The target, a DUF2017 family protein from Microbacterium: MELAEGEADYLTELLEQYRELVVSAPHHDPAVARLSPDAYPDDAEASAEFRRLTSDEVSERRFADLDVVLDLLRSRPSTASPGTPVTLRLDPVGQSAWLRALAGLRLVLATRIGIDDENPEAPGDPRYDVYEWLGYRQEMLLRSLEA

The starting design, a 94-residue minibinder: MSKKEKIAVIKPFVKFFKQIAEEIAEEIDDDDDDDDDSKVKQFKKESILTGMLELVDLSLDILEDDDDEEAEELKKELKSVKKQILKLMRKLLR

In silico complex, binder last:
């Protein structure tokens, strides 16, 4: 994964904010609800039981994923020359952590923007550019796994 | 946390994962769907695929240390579904 130095810094800030959301997990936050999918769409009772059995593990994994991702970003060479792209080499654990972290962050941002209401483009909201940029980064990561 | 209880819950929805992935694949290939907003439809598919990816990966972790034939078969099916999910996510993101 290659990032410009400014992109790596900005992504670090976004992921730190997302990590704080995952840790605090306020029950009233619609972004937190969006992160909790139904395992059995046709059976609400089974879906609730599955969530009850697995919700701690899902939350722990999101937290662990963010630790992996942030450690990779923070440990990048600090002596790299200005203007040099940041290259992150990902093993299978890092690849999965990045995929889940980017996807979750993008869902939270989309929820904050209100993508599923009357203003799907939210003209003038600078977070739409960030939402599309995160999608580009996800697509690049997914493309690199097919090589 | 009971591995056997979690396996019993995981096992029946592997089939649902496959069905949902096929439905999303058909919806992506169907560009003549002339509903109101393609961004809203794309977000819904991304949300579903993101949730499926998390649950598939969690299911694989839960089954990782289980050597029983049933668990091995479930892991093979989950890995196949994961590849399909990742492929569909890439198609959506353009």
């Amino acid at each position: 994964m290659e990032l410009a130095e400014g992109e790596a810094d900005y992504l670090t800030e976004l992921l730190e904010q997302y990590r704080e959301l995952v840790v605090s997990a306020p029950h009233h936050d619609p972004a937190v609800a969006r992160l909790s999918p139904d395992a059995y769409p046709d059976d609400a009772e089974a879906s609730a039981e599955f969530r009850r059995l697995t919700s701690d593990e899902v939350s722990e994994r999101r937290f662990a994923d963010l630790d992996v991702v942030l450690d990779l970003l923070r440990s990048r060479p600090s002596t790299a020359s200005p203007g040099t792209p940041v290259t992150l080499r990902l093993d299978p654990v890092g690849q999965s952590a990045w995929l889940r972290a980017l996807a979750g962050l993008r869902l939270v941002l989309a929820t904050r923007i209100g993508i599923d209401d009357e203003n799907p483009e939210a003209p003038g909201d600078p977070r739409y550019d960030v939402y599309e940029w995160l999608g580009y980064r996800q697509e690049m990561l997914l493309r690199s796994l097919e090589a | 946390m009971s591995k056997k209880e979690k396996i019993a819950v995981i096992k029946p929805f592997v089939k649902f994962f496959k069905q949902i992935a096929e439905e999303i694949a058909e919806e992506i290939d169907d560009d003549d769907d002339d509903d109101d907003d393609s961004k809203v439809k794309q977000f819904k598919k991304e949300s579903i695929l993101t949730g499926m990816l998390e649950l598939v990966d969690l299911s694989l972790d839960i089954l990782e240390d289980d050597d029983d034939e049933e668990a091995e078969e479930l892991k093979k099916e989950l890995k196949s579904v994961k590849k399909q999910i990742l492929k569909l996510m890439r198609k959506l993101l353009r």

The site was mostly helical. It offered hydrophobic side chains such as the target's Phe50, Leu107 and Leu142, charged ones such as Arg62, Arg100 and Arg106, and a loop running from Ser36 to Pro41. The binder laid its second helix across this surface, flanked by its first and third. All structures and binding changes described here were computed, not measured.

## Variant 1: G51Y

The swap G51Y strengthened predicted binding. Gly51, in the binder's second helix, had only grazed the target's Pro37, whereas tyrosine packed against Ser36, Pro37 and Phe50. The ring probably filled space that glycine, with no side chain, had left empty. The binder's Met89 also gained contact with the target's Leu142. This variant became the baseline, the design that subsequent swaps were built on and compared with.

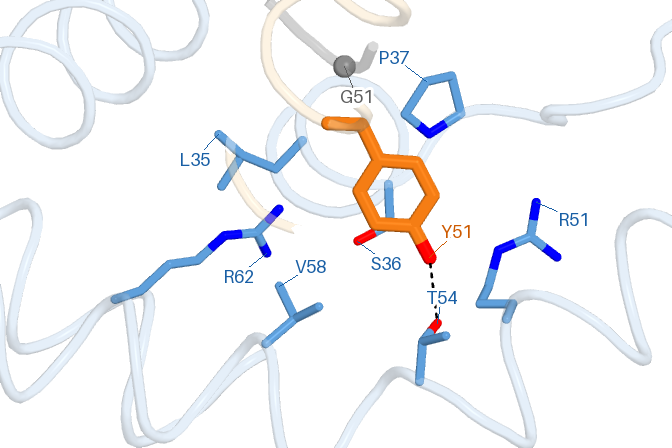
G51Y, with the old residue in gray, the new one in orange and target residues, including Ser36 and Pro37, in blue. Only one of the repeated predictions is pictured each time, with dashes for its possible hydrogen bonds; the text follows the consensus of the predictions, so the two can differ.

## Variant 2: Y51M and L55Y

With Y51M and L55Y together, predicted binding held level. Met51 kept the target's Pro37 and Phe50 but traded Ser36 for Ala39. One turn along, Tyr55 added the target's Thr54 to the Phe50 contact that leucine had made. Either both swaps mattered little or their effects cancelled, and neither was kept.

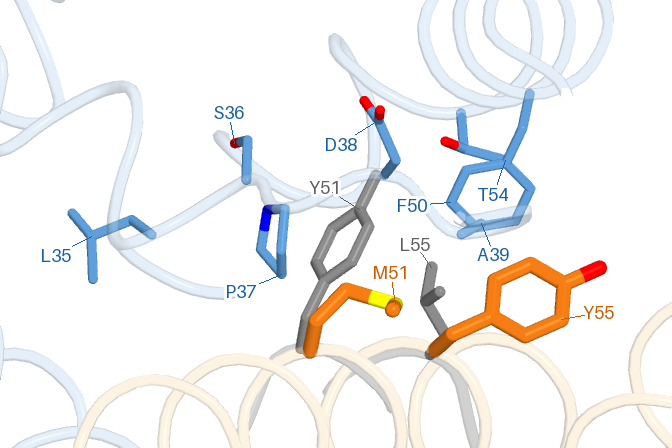
Y51M and L55Y beside the target's Ser36, Pro37, Ala39, Phe50 and Thr54.

## Variant 3: I20T and F43N

Pairing I20T with F43N left the design about as likely to bind, by the model. In the binder's first helix, position 20 lost its faint touch on the target's Ala39. In the second, Phe43 had rested against the target's Arg34, Ala110 and Ile115, while the smaller, polar asparagine only brushed that area. The aromatic ring seemed dispensable, but the baseline stood.

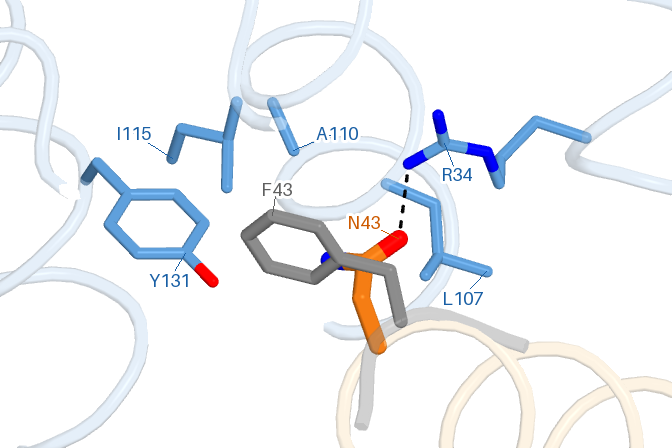
F43N near the target's Arg34, Leu107, Ala110 and Ile115.

## Variant 4: S47H and E54R

Predicted binding was far weaker after S47H and E54R. The binder's Ser47 had hydrogen-bonded to the backbone of the target's Arg34; the bulkier histidine lost that bond and leaned on Leu107. The binder's Glu54 had formed a salt bridge with the target's Arg62, whereas arginine bridged to Asp65 and brought positive charge close to Arg62 and Arg100. The binder's Met89 also lost the target's Leu142. This pair could not show which swap was costly, and both were discarded.

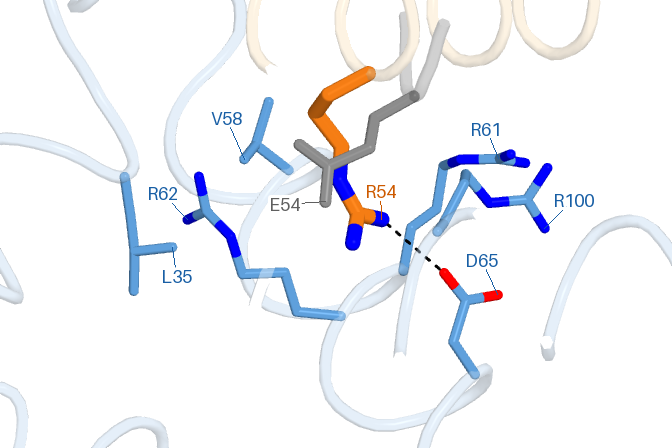
E54R among the target's Arg62, Asp65 and Arg100.

## Variant 5: F16S

F16S, in the first helix, made the design more likely to bind, by the model. Phenylalanine had packed against the target's Tyr40. Serine retained that contact and added a hydrogen bond to the backbone of Ala39, while the binder's Phe13 gained a backbone hydrogen bond with Tyr40. A small polar side chain plausibly suited this loop, where backbone groups were available as partners. Ser16 joined the baseline.

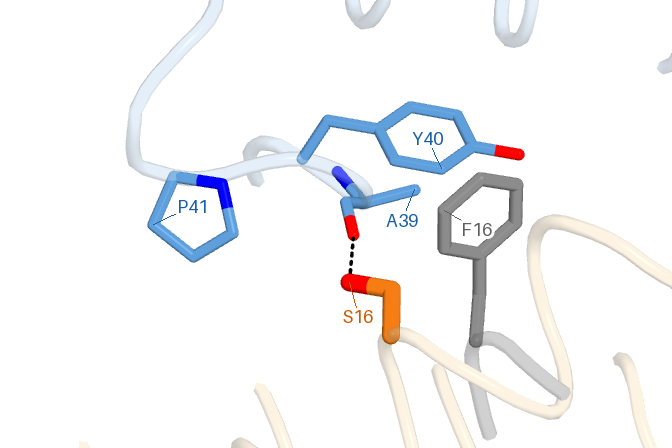
F16S next to the target's Ala39, Tyr40 and Pro41.

## Variant 6: F13A and F43V

Combining F13A with F43V gave stronger predicted binding. Ala13 preserved both the backbone hydrogen bond with the target's Tyr40 and the packing on Phe50. Val43 stayed against the target's Arg34 and Ala110, exchanging Leu107 for Ile115. Elsewhere, the binder's Lys6 gained a salt bridge with the target's Glu57, and its Pro12 lost contact with Tyr40. Smaller side chains may have let the helices settle better, though neither swap could be credited alone. Both were carried forward.

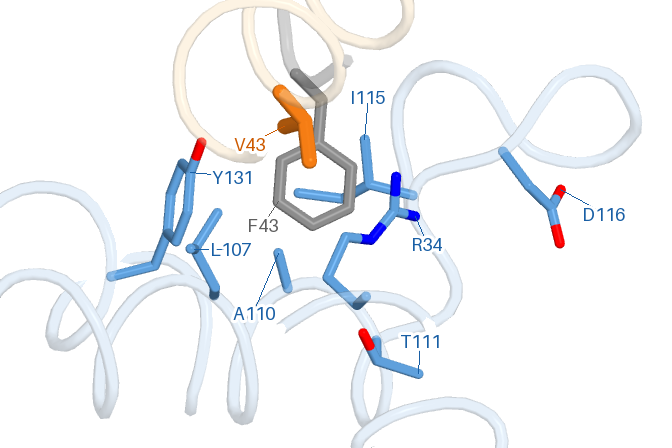
F43V with the target's Arg34, Leu107, Ala110 and Ile115.

## Variant 7: E54R

On its own, E54R made no appreciable difference to predicted binding. Arg54 again exchanged the salt bridge to the target's Arg62 for one to Asp65, which perhaps offset the repulsion from Arg62 and Arg100. That pointed to S47H, or the combination, as the trouble in variant 4, although the baseline had changed since then. Glu54 stayed.

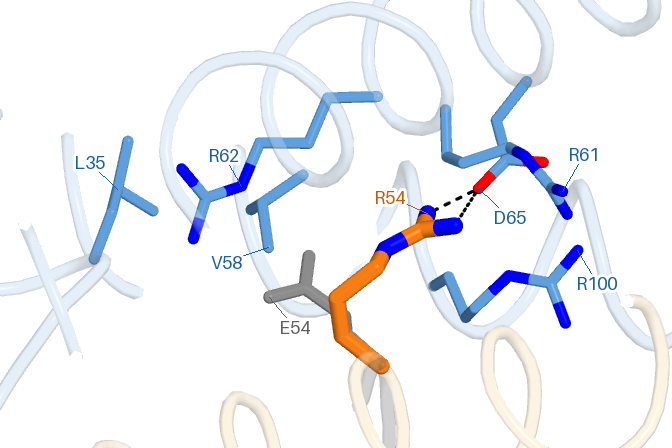
E54R near the target's Arg61, Arg62, Asp65 and Arg100.

## Variant 8: L55M and D57Y

The model found L55M with D57Y about as likely to bind as the baseline. Met55 added the target's Thr54 to leucine's contacts with Phe50 and Val58. Tyr57 gave up aspartate's salt bridge with the target's Arg100 and packed against that residue and Ser96 instead. New packing may have compensated for the lost charge pair. Neither swap was adopted.

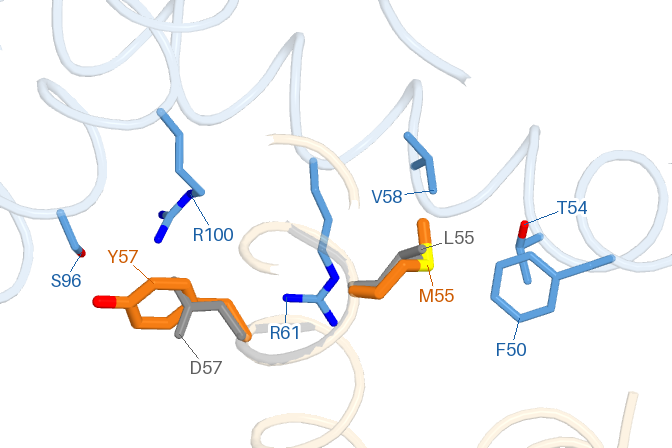
L55M and D57Y facing the target's Phe50, Thr54, Val58, Ser96 and Arg100.

## Variant 9: D33R

Reversing a charge with D33R left predicted binding essentially unchanged. The position lay in an acidic binder loop, and neither side chain made a lasting contact with the target, which probably explained the indifference. Asp33 remained.

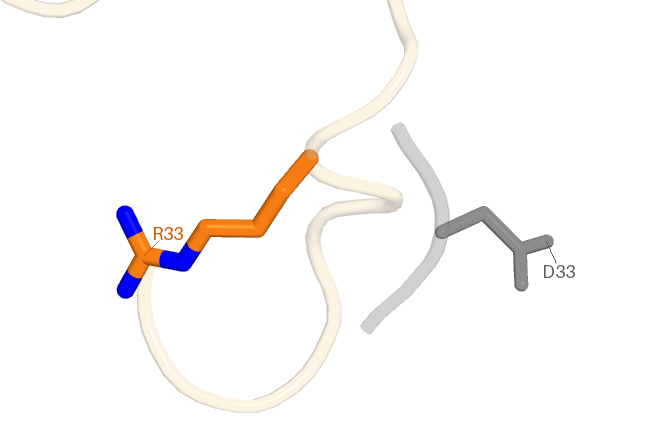
D33R, with the old binder laid onto the new pose and no target residue close enough to draw.

## Variant 10: I20T and V40A

I20T returned alongside V40A, and predicted binding stayed about the same. Thr20 only skimmed the target's Pro41, where isoleucine had packed. Ala40, in the second helix, kept the target's Asp116 and Pro120 but lost valine's contact with Ile115. These contacts appeared to contribute little, and the baseline was left alone.

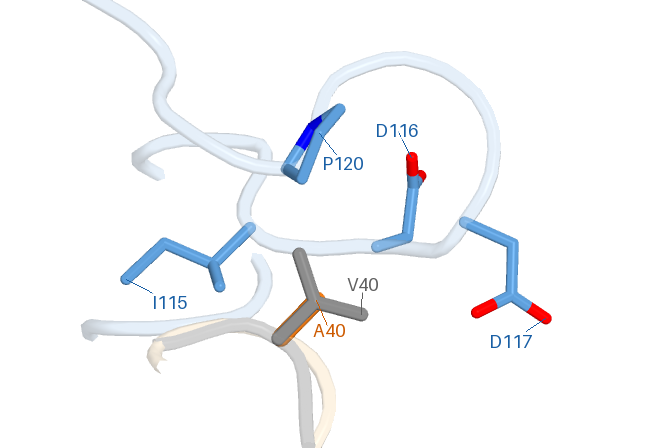
V40A beside the target's Ile115, Asp116 and Pro120.

## Variant 11: L55Y and R94Q

With L55Y and R94Q, the design was more likely to bind, by the model. Tyr55 packed on the target's Phe50 and Thr54, where leucine had met Phe50 and Val58. At the binder's C-terminus, glutamine grazed the target's Glu139 just as arginine had, and elsewhere the binder's Val40 lost the target's Pro120. The contacts did not clearly explain the gain, especially as L55Y had brought none when paired with Y51M. Both swaps entered the baseline.

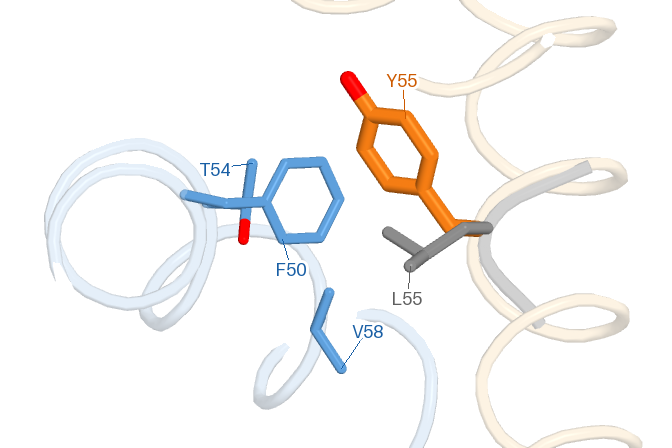
L55Y against the target's Phe50, Thr54 and Val58.

## Variant 12: K39L and E46M

Two swaps from charged to hydrophobic, K39L and E46M, had no clear effect on predicted binding. Leu39 extended lysine's contact with the target's Ile115 to Tyr128 and Tyr131. Met46 packed on the target's Leu107 but forfeited glutamate's salt bridge with Arg106, while the binder's Lys44 gained one with the target's Asp117. Gains and losses may have balanced, and the pair was set aside.

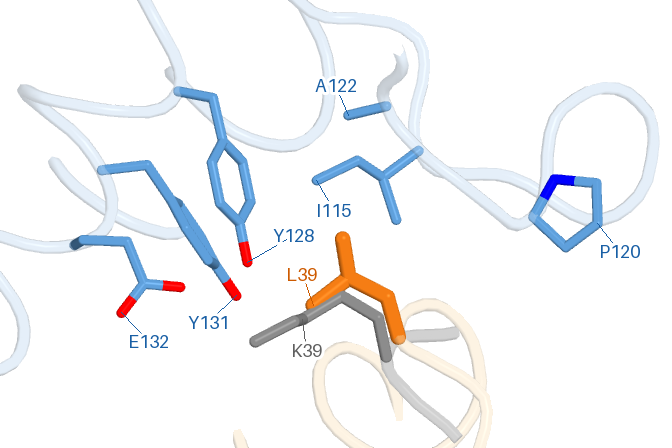
K39L near the target's Ile115, Tyr128 and Tyr131.

## Variant 13: Y51I and L93W

Predicted binding weakened with Y51I and L93W. Ile51 kept the target's Pro37 and reached Val58 but lost Ser36 and Phe50. In the third helix, Trp93 added the target's Leu99, Gly135 and Leu142 to leucine's contacts and hydrogen-bonded to Gln138. Meanwhile the binder's Val9 and Ala13 came away from the target's Phe50, and Ala13 lost its bond with Tyr40, although the binder's Phe17 picked up both residues. Disruption around Phe50 may have outweighed tryptophan's new contacts, but either swap could have caused it. Both were dropped.

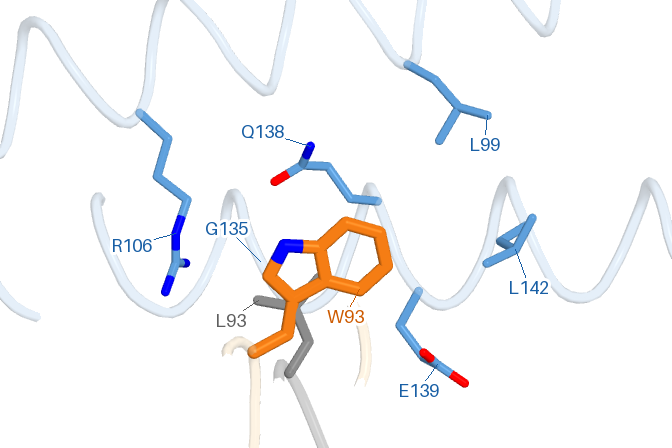
L93W among the target's Leu99, Gly135, Gln138, Glu139 and Leu142.

## Variant 14: I48E

After I48E, the design was no more or less likely to bind, by the model. Glutamate packed against the target's Pro37 as isoleucine had, presumably through the nonpolar part of its side chain, and found no salt bridge. Ile48 was retained.

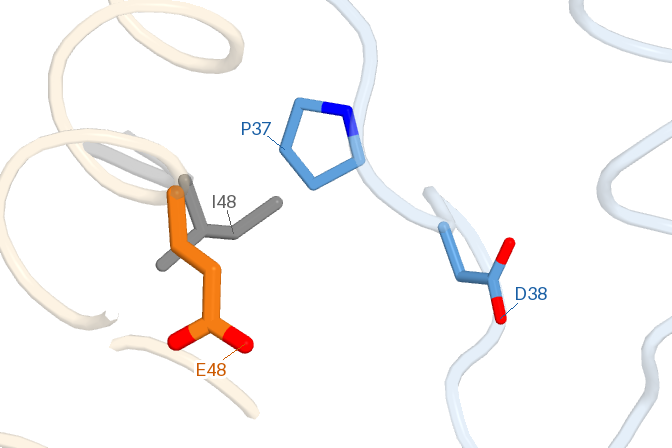
I48E beside the target's Pro37 and Asp38.

## Variant 15: K82Y

K82Y left predicted binding much as it was. Lysine, in the third helix, had hardly reached the target's Ser96, and tyrosine only brushed Ser96 and Arg100. The position seemed too peripheral for a ring to help, so the swap was not kept.

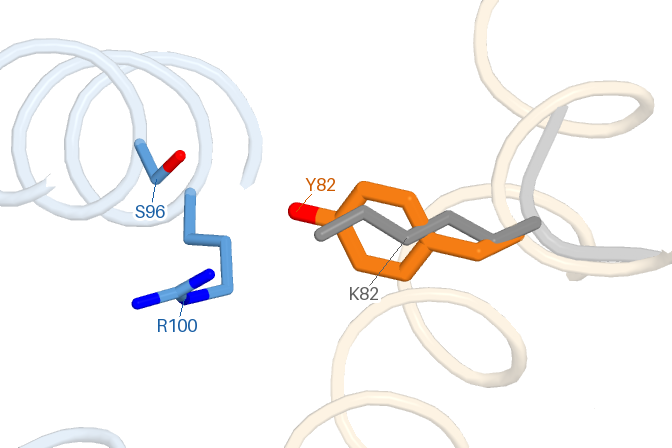
K82Y near the target's Ser96 and Arg100.

## What the predictions favored

The best design was variant 11, carrying F13A, F16S, F43V, G51Y, L55Y and R94Q. Its predicted binding was far stronger than the starting design's, and its interface was modelled with confidence.

Its sequence: MSKKEKIAVIKPAVKSFKQIAEEIAEEIDDDDDDDDDSKVKQVKKESILTYMLEYVDLSLDILEDDDDEEAEELKKELKSVKKQILKLMRKLLQ

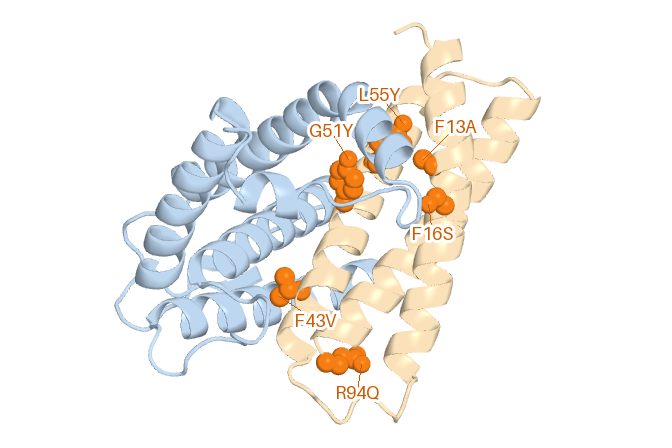
The final complex, with the target in pale blue, the binder in pale orange and side chains that differ from the start as orange spheres.

The predictions favored close packing around the target's Phe50 and its Ser36 to Pro41 loop. The clearest preferences were tyrosine at binder position 51, reaching both, and serine at 16, bonding to the loop's backbone. Binder Ala13, Val43 and Tyr55 also suited the site, though each arrived with another swap.

The binder's Glu46, Glu54, Asp57 and Asp61 paired with the target's Arg106, Arg62, Arg100 and Arg61, respectively, although the first three could be replaced without a net predicted loss. The binder's Leu86, Met89 and Arg90 covered the target's Leu142, but were never varied.

The changes to avoid, each seen only within a pair, were a bulky residue in place of the binder's hydrogen-bonding Ser47 and swaps that pulled position 51 off the target's Phe50. Extra bulk or altered charge at the fringes brought no predicted benefit.